Replacements in a nanobody directed at a bacterial MIT domain-containing protein

An arginine projecting from a helix marked the polar part of the binding site on the target, a bacterial MIT domain-containing protein. All structures and binding outcomes described here came from computational assessment of predicted interfaces, and none was measured.

Target sequence: MYKLKLHKNLESAKWQKFSMKQRELMIANELNRAKNWIEKNDLQEVNNCYERALELLDLTVEITKSGNRLREYLRLREMMGKLYIEKKGRPKLNNQVFNCICTMS

Starting nanobody sequence: QVQLVETGGGLVQPGGSLRLSCTASGFTFDDISDYWVRQAPGKGLEWLSEIQVKDGSTSYADSVKGRFTISRDNAKNTLYLQMNSLQPDDTAVYFCAKEVYDSGGDYPYIAYWGQGTQVTVSS

Predicted structure:
Amino acid sequence: MYKLKLHKNLESAKWQKFSMKQRELMIANELNRAKNWIEKNDLQEVNNCYERALELLDLTVEITKSGNRLREYLRLREMMGKLYIEKKGRPKLNNQVFNCICTMS
Amino acid sequence: QVQLVETGGGLVQPGGSLRLSCTASGFTFDDISDYWVRQAPGKGLEWLSEIQVKDGSTSYADSVKGRFTISRDNAKNTLYLQMNSLQPDDTAVYFCAKEVYDSGGDYPYIAYWGQGTQVTVSS
């Protein structure tokens, strides 16, 4: 299980080298993995996907300037947080978050 | 270091088929998954398909499930996307991408991306 304790400056510098769209897709990838685990009814793996997604999103928030895009990321953070805290397979909400990430760009 | 090169794009009529190839040059050791994604004109990146290195398991976006098939040829170090029943809204630049562990080993991420190959579906 990953922890949210990163070497901030080193991880942020690597993360900044990807385009905004690449970073968003990497976050969306974890939501797609979660969908597959929801279908298999493996809630532990679903939660592992959400932990990884939240870590990538938190890095993204950290490097994003004030503005509309940051507000969108913070809204996504709230929606993903709900998925993670509820600890159940919510396929509709999972797909809504996935689609929101994929259409932001 | 790894370079990914996509080939096989082109112009095709609706209902047609294409097979895309993505050849990796260079060496990776801690590979996790390979991906196909696409970017339609004026749109963001769309996740399409994943194949996991360890067990070959696959997954697909709903928009392409049943029409597209991801596969790998390990001997040729090549990833494929077989695209059938193509429609105009499949028109996009198609990218392959490779997920590996970071050199620090803590967080896998999609470190390598190809430059893309154009697919145009038009009558």
């Amino acid at each position: 299980m990953y922890k949210l304790k990163l070497h901030k400056n080193l991880e942020s510098a690597k993360w900044q080298k990807f385009s905004m769209k690449q970073r968003e897709l990497m976050i969306a990838n974890e939501l797609n993995r979660a969908k597959n685990w929801i279908e298999k009814n493996d809630l532990q793996e679903v939660n592992n996907c959400y932990e990884r997604a939240l870590e990538l999103l938190d890095l993204t928030v950290e490097i994003t300037k004030s503005g509309n895009r940051l507000r969108e990321y913070l809204r996504l953070r709230e929606m993903m947080g709900k998925l993670y805290i509820e600890k159940k397979g919510r396929p509709k909400l999972n797909n809504q978050v996935f689609n929101c990430i994929c259409t932001m760009s | 270091q790894v370079q990914l090169v996509e080939t096989g794009g082109g112009l095709v009529q609706p209902g047609g088929s294409l097979r895309l190839s993505c050849t990796a040059s260079g060496f990776t050791f801690d590979d996790i998954s390979d991906y196909w994604v696409r970017q339609a004109p004026g749109k963001g990146l769309e996740w399409l398909s994943e194949i996991q290195v360890k067990d070959g398991s696959t997954s697909y976006a709903d928009s392409v499930k049943g029409r597209f098939t991801i596969s790998r040829d390990n001997a040729k170090n090549t990833l494929y996307l077989q695209m059938n029943s193509l429609q105009p809204d499949d028109t996009a630049v198609y990218f392959c991408a490779k997920e590996v562990y970071d050199s620090g080993g803590d967080y896998p991420y999609i470190a390598y991306w190809g430059q893309g190959t154009q697919v145009t579906v038009s009558s």

Numbering ran sequentially along each chain, not by an antibody scheme. The arginine, target R33, initially met binder S33, Y35, E50 and E99, while binder framework residues V37, L45 and W113 covered target L25. Each mutant was made from the running best, and its replacements were carried forward only where stated.

The first mutant combined I to T at position 32, Y to F at position 107 and Y to G at position 109. Binder I32 had grazed target R33, Y107 had rested on target L6 and E55, and Y109 on target F18 and M26. Predicted binding stayed about level. In a shifted pose, T32 had no steady partner, F107 met target R52, and G109 skimmed target H7 and L56. New polar contacts from CDR2 may have offset the lost packing.

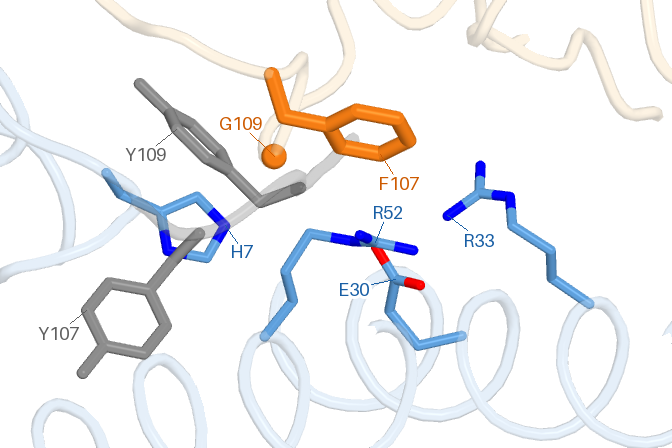
Binder Y107F and Y109G with target H7, E30, R33 and R52, showing old side chains in gray, new ones in orange and target residues in blue. Throughout, dashed lines are the polar contacts of just the one model drawn; only those that persist from model to model count as bonds in the text.

The replacement I to P at position 110 altered a CDR3 residue lying against target M26. The prediction was that binding would be improved, and this mutant became the running best. P110 nestled among target L10, W15, F18 and M26, suggesting that its compact ring suited this hydrophobic pocket. The pose shifted, and binder D55 gained a salt bridge to target K40 while binder Y35 lost its hydrogen bonds.

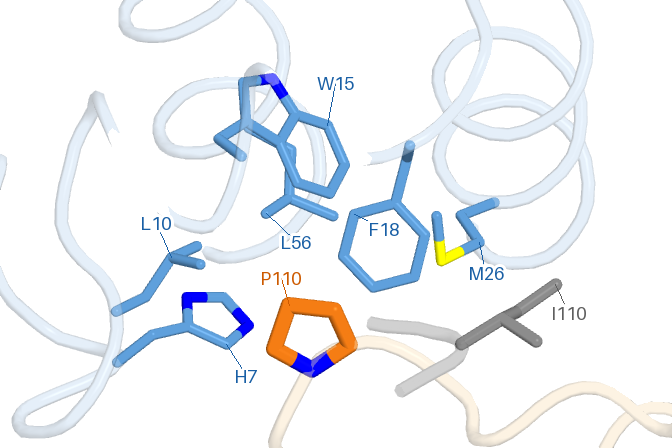
Binder I110P with target L10, W15, F18 and M26.

Next, Y to V at position 35 removed a CDR1 ring that lay against target N29. The computed outcome was a greatly destabilized complex. No reliable pose emerged, so a need for the larger side chain could only be inferred.

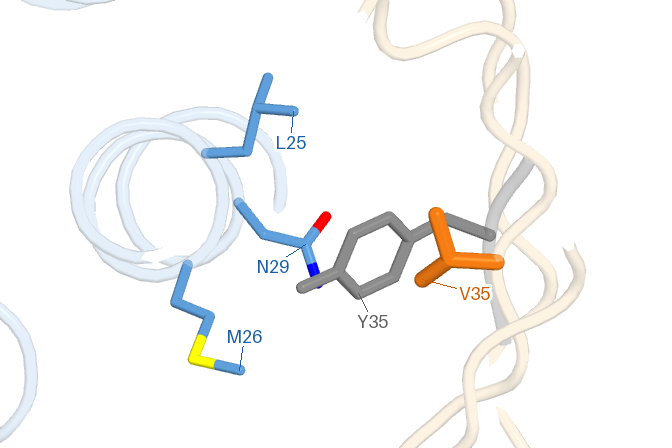
Binder Y35V with target L25, M26 and N29.

Another mutant joined D to E at position 55, E to W at position 99 and G to W at position 104. Binder D55 had paired with target K40, E99 had paired with target R33 near the like-charged E30, and G104 had no steady partner. Together the replacements weakened predicted binding. The pose moved, placing W99 on target L25, M26 and N29 and W104 on target N9, with E55 disengaged. The lost salt bridges may have outweighed the added packing.

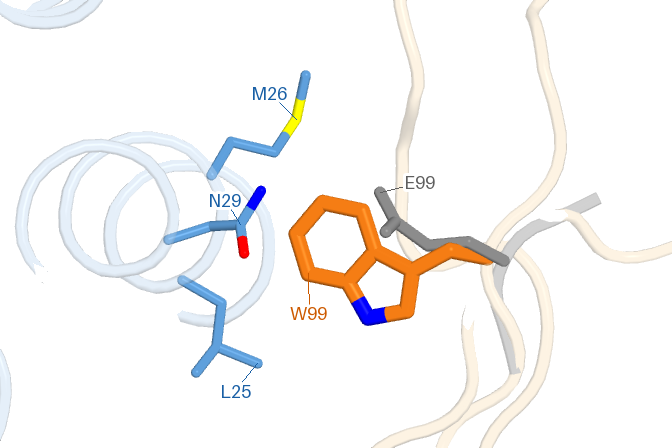
Binder E99W with target L25, M26 and N29.

In CDR3, G to I at position 105 replaced a glycine without lasting target contact. The complex was predicted to form far less readily. I105 also found no partner, and binder D102 lost its hydrogen bond to target N9. A branched side chain may have disfavored a loop shape open to glycine.

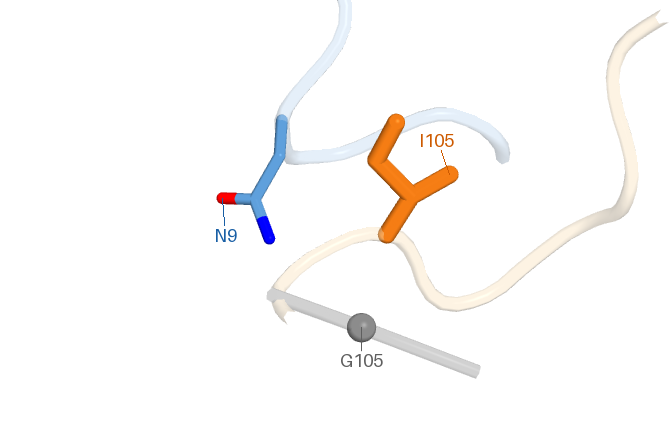
Binder G105I with target N9.

In CDR2, D to W at position 55 exchanged the partner of target K40. The result was a worse predicted binder. W55 made no persistent contact, which suggested that the salt bridge had been useful.

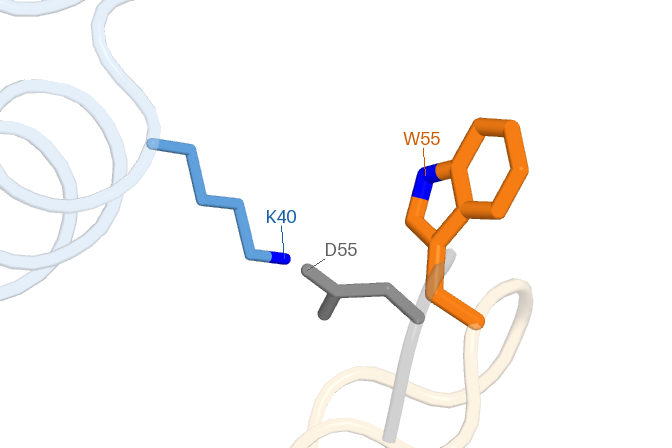
Binder D55W with target K40.

The next mutant carried Q to N at position 52, D to S at position 55 and G to D at position 104. Binder Q52 had brushed target R33, N36 and W37, D55 had paired with target K40, and G104 had been free. Predicted binding went down. D104 hydrogen-bonded to target N9, but N52 and S55 were disengaged, again consistent with a role for the salt bridge.

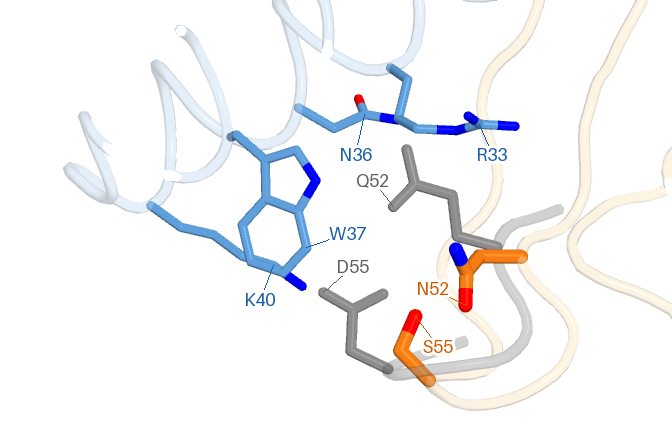
Binder Q52N and D55S with target R33, N36, W37 and K40.

The replacement S to N at position 59 changed a CDR2 serine hydrogen-bonded to target N32 and N36. According to the model, binding would be severely compromised. N59 retained only the bond to target N36, so the small hydroxyl probably fitted better between these asparagines.

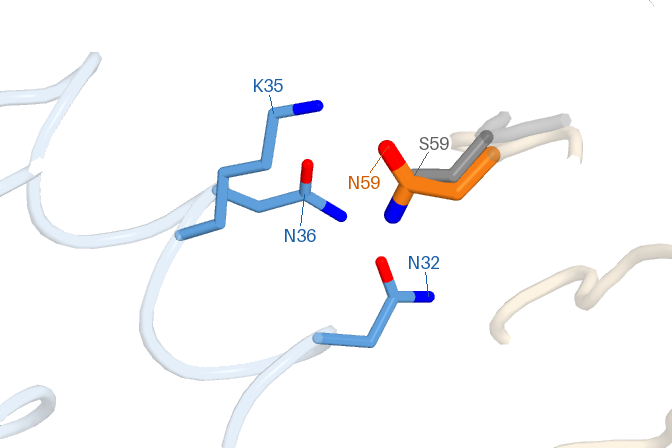
Binder S59N with target N32, K35 and N36.

A CDR3 mutant combined V to Y at position 100, S to Y at position 103 and P to N at position 108. Binder V100 had lacked steady contact, S103 had grazed target N9, and P108 had leaned on target R52. The computed outcome was a stabilized complex, and all three replacements entered the running best. Neither tyrosine engaged the target steadily, and N108 only skimmed target L6 through N9 and R52. These contacts did not explain the gain.

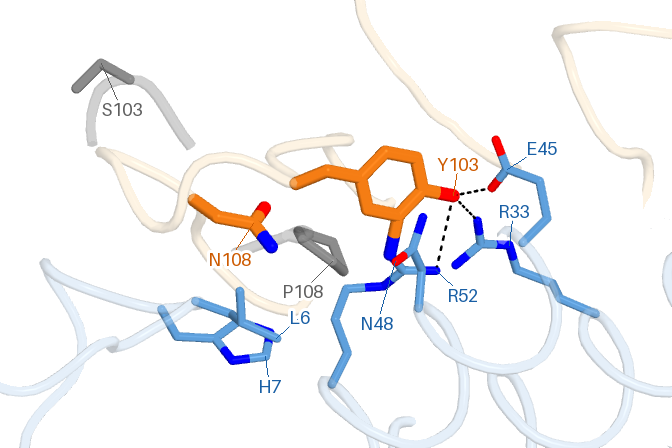
Binder P108N and S103Y with target L6, H7, R33 and R52.

Then E to H at position 99 replaced a carboxylate lying near target E30. This strengthened predicted binding, and the mutant became the running best. H99 hydrogen-bonded to target E30 and lay against target R52, while binder Q52 gained a hydrogen bond to target R33. Exchanging charge repulsion for a hydrogen bond was the likely benefit.

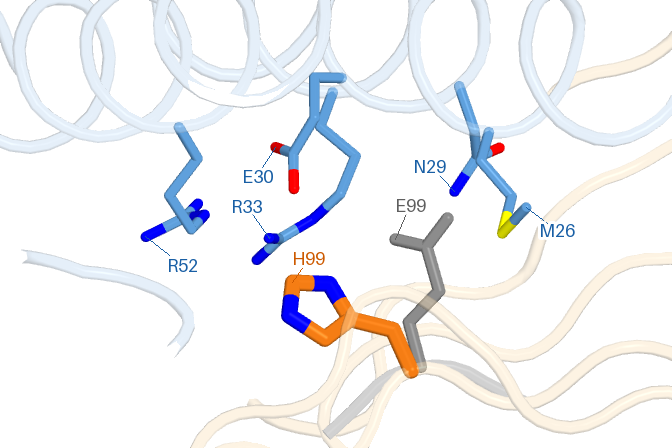
Binder E99H with target E30, R33 and R52.

The replacement Y to T at position 107 removed a ring resting on target N9. The complex was expected to form less readily. T107 bonded to that asparagine through its backbone, but binder N108 lost hydrogen bonds to the main chain of target L6 and N9. The ring may have helped position its neighbor.

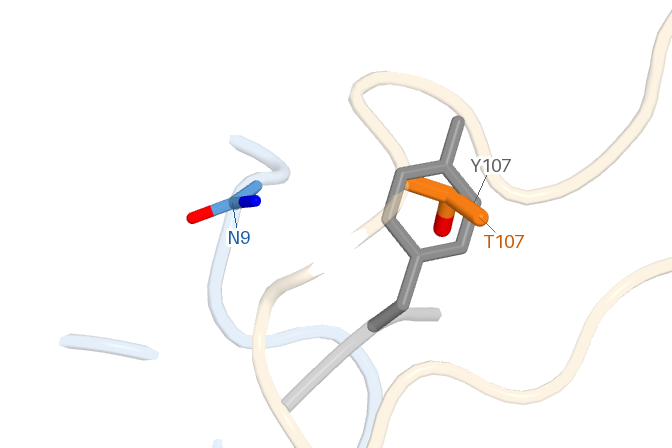
Binder Y107T with target N9.

In CDR2, S to Q at position 57 lengthened a residue in marginal contact with target N36 and K40. The result was essentially no change in predicted binding. Q57 settled against target N36, a contact that apparently added little.

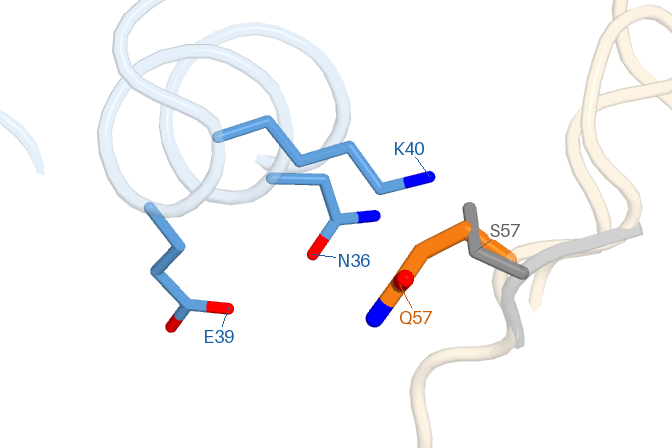
Binder S57Q with target N36, E39 and K40.

Another mutant joined S to Q at position 59, Y to E at position 107 and N to I at position 108. Binder S59 had bonded to target N32 and N36, Y107 had covered target N9, and N108 by now hydrogen-bonded to target L6 and N9. Predicted binding fell sharply. Q59 and E107 kept their predecessors' partners, whereas I108 left the target loop for R52. Losing the loop bonds was a plausible cause, though no replacement was isolated.

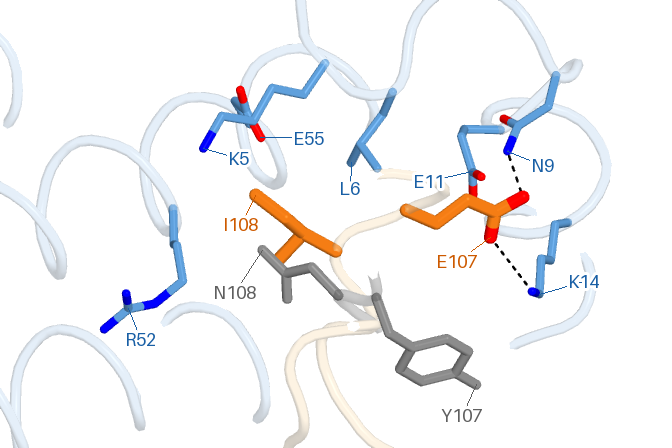
Binder N108I and Y107E with target L6, N9 and R52.

Next, H to L at position 99 replaced the histidine contacting target E30 and R52. The model indicated that binding would be compromised. L99 merely grazed target E30, and binder N108 lost bonds to the target loop. A side chain unable to hydrogen-bond probably suited these charged surroundings less well.

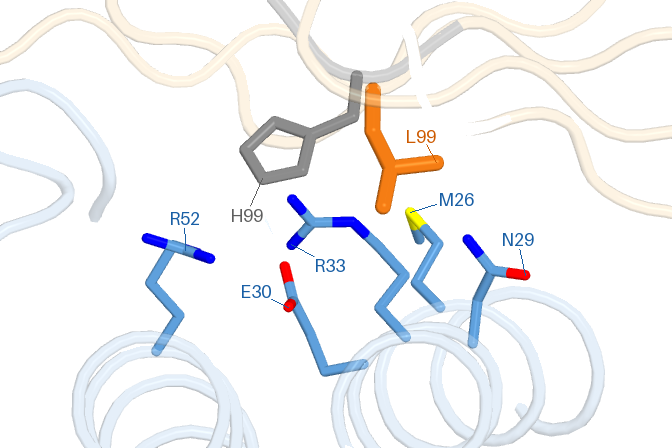
Binder H99L with target E30, R33 and R52.

The following mutant carried I to Y at position 32, S to Y at position 33 and Y to N at position 109. Binder I32 and S33 had lain against target R33, S33 had also bonded to target N29, and Y109 had covered target N9, L10 and F18. The computed outcome was a strongly destabilized complex. Y32 disengaged, Y33 stayed on target R33, and N109 only brushed target F18. Reduced packing may have contributed, as may the loss of binder Q52's bonds to target R33 and W37.

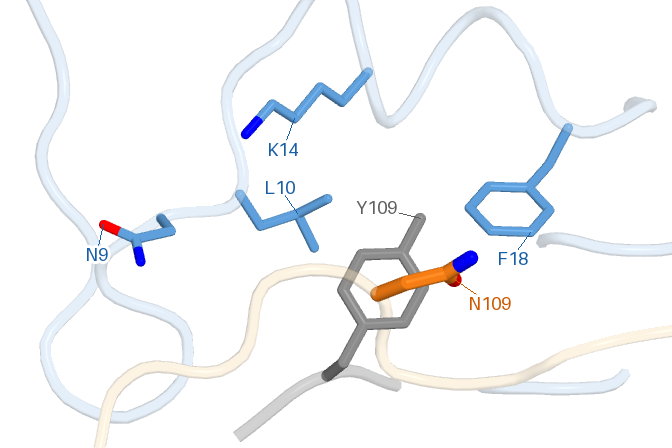
Binder Y109N with target N9, L10, K14 and F18.

The reversion N to P at position 108 replaced the residue bonded to target L6 and N9. It weakened predicted binding. P108 rested on target L6, H7 and R52 without those hydrogen bonds. Proline lacks both a backbone NH and a side-chain amide, which probably accounted for asparagine's advantage.

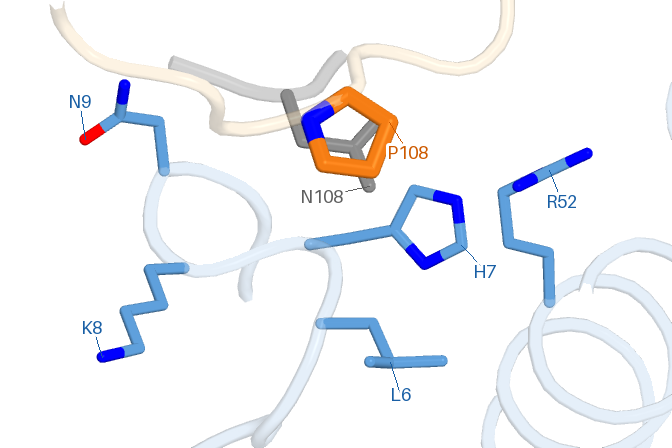
Binder N108P with target L6, H7, N9 and R52.

Nearby, D to L at position 106 changed a residue that scarcely reached target N9. The complex was predicted to form less readily. L106 remained peripheral, but binder H99 lost its bond to target E30, and binder N108 its bond to target L6, suggesting an indirect effect on CDR3 shape.

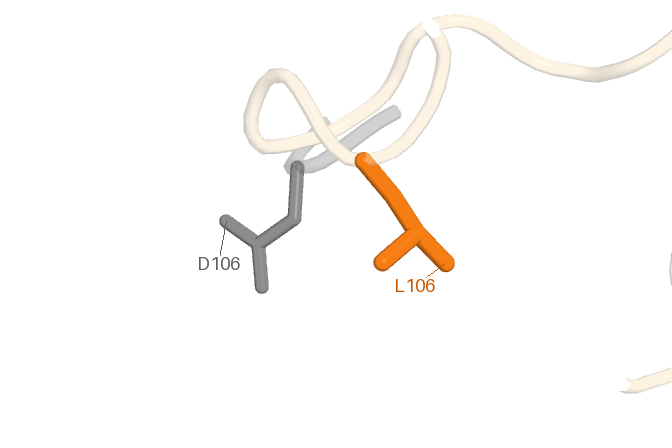
Binder D106L, with the old binder overlaid on the new pose.

The replacement Y to L at position 107 exchanged the ring on target N9 for an aliphatic group. The result was a poorer predicted binder. L107 made a backbone hydrogen bond to target N9, while binder H99 and N108 lost their bonds to target E30 and L6, respectively. Like threonine, leucine seemed less able to support the loop.

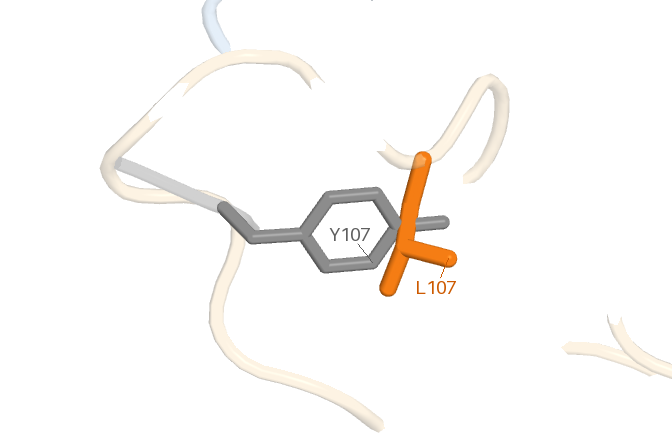
Binder Y107L, with the old binder overlaid on the new pose.

With D to G at position 106, the side chain grazing target N9 was removed. Predicted binding stayed roughly where it was. G106 formed a backbone hydrogen bond to target K8. The charge thus appeared dispensable, and leucine's bulk or hydrophobicity was the likelier problem earlier.

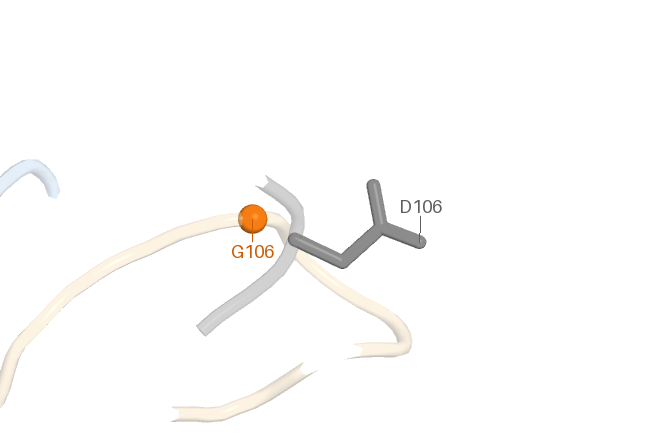
Binder D106G in close-up.

The overall best design carried I to P at position 110, V to Y at position 100, S to Y at position 103, P to N at position 108 and E to H at position 99. It was predicted to bind far better than the start, with a confidently modelled interface.

Final sequence: QVQLVETGGGLVQPGGSLRLSCTASGFTFDDISDYWVRQAPGKGLEWLSEIQVKDGSTSYADSVKGRFTISRDNAKNTLYLQMNSLQPDDTAVYFCAKHYYDYGGDYNYPAYWGQGTQVTVSS

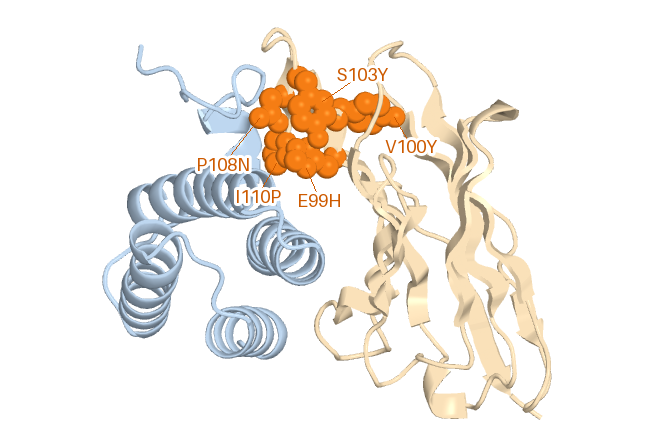
The whole final complex, with the target pale blue, the binder pale orange and side chains differing from the start as orange spheres.

The predictions favored a compact proline at binder position 110 for the pocket around target L10, W15 and M26, a hydrogen-bonding histidine at 99 facing target E30, and an asparagine at 108 for the backbone of the target loop, supported by tyrosine at 107. Along the target helix, they favored binder Y35 against N29, a small hydroxyl at binder position 59 between N32 and N36, and binder D55 opposite K40. Binder Y109 and the unvaried framework residues V37, L45, W47 and W113 covered the hydrophobic surface around target F18, L25 and M26. In the binder, the predictions argued against glutamate or leucine at 99, bulky aliphatic residues at 105 and 106, removing the rings at 35 and 107, and giving up the polar contacts at 55, 59 and 108.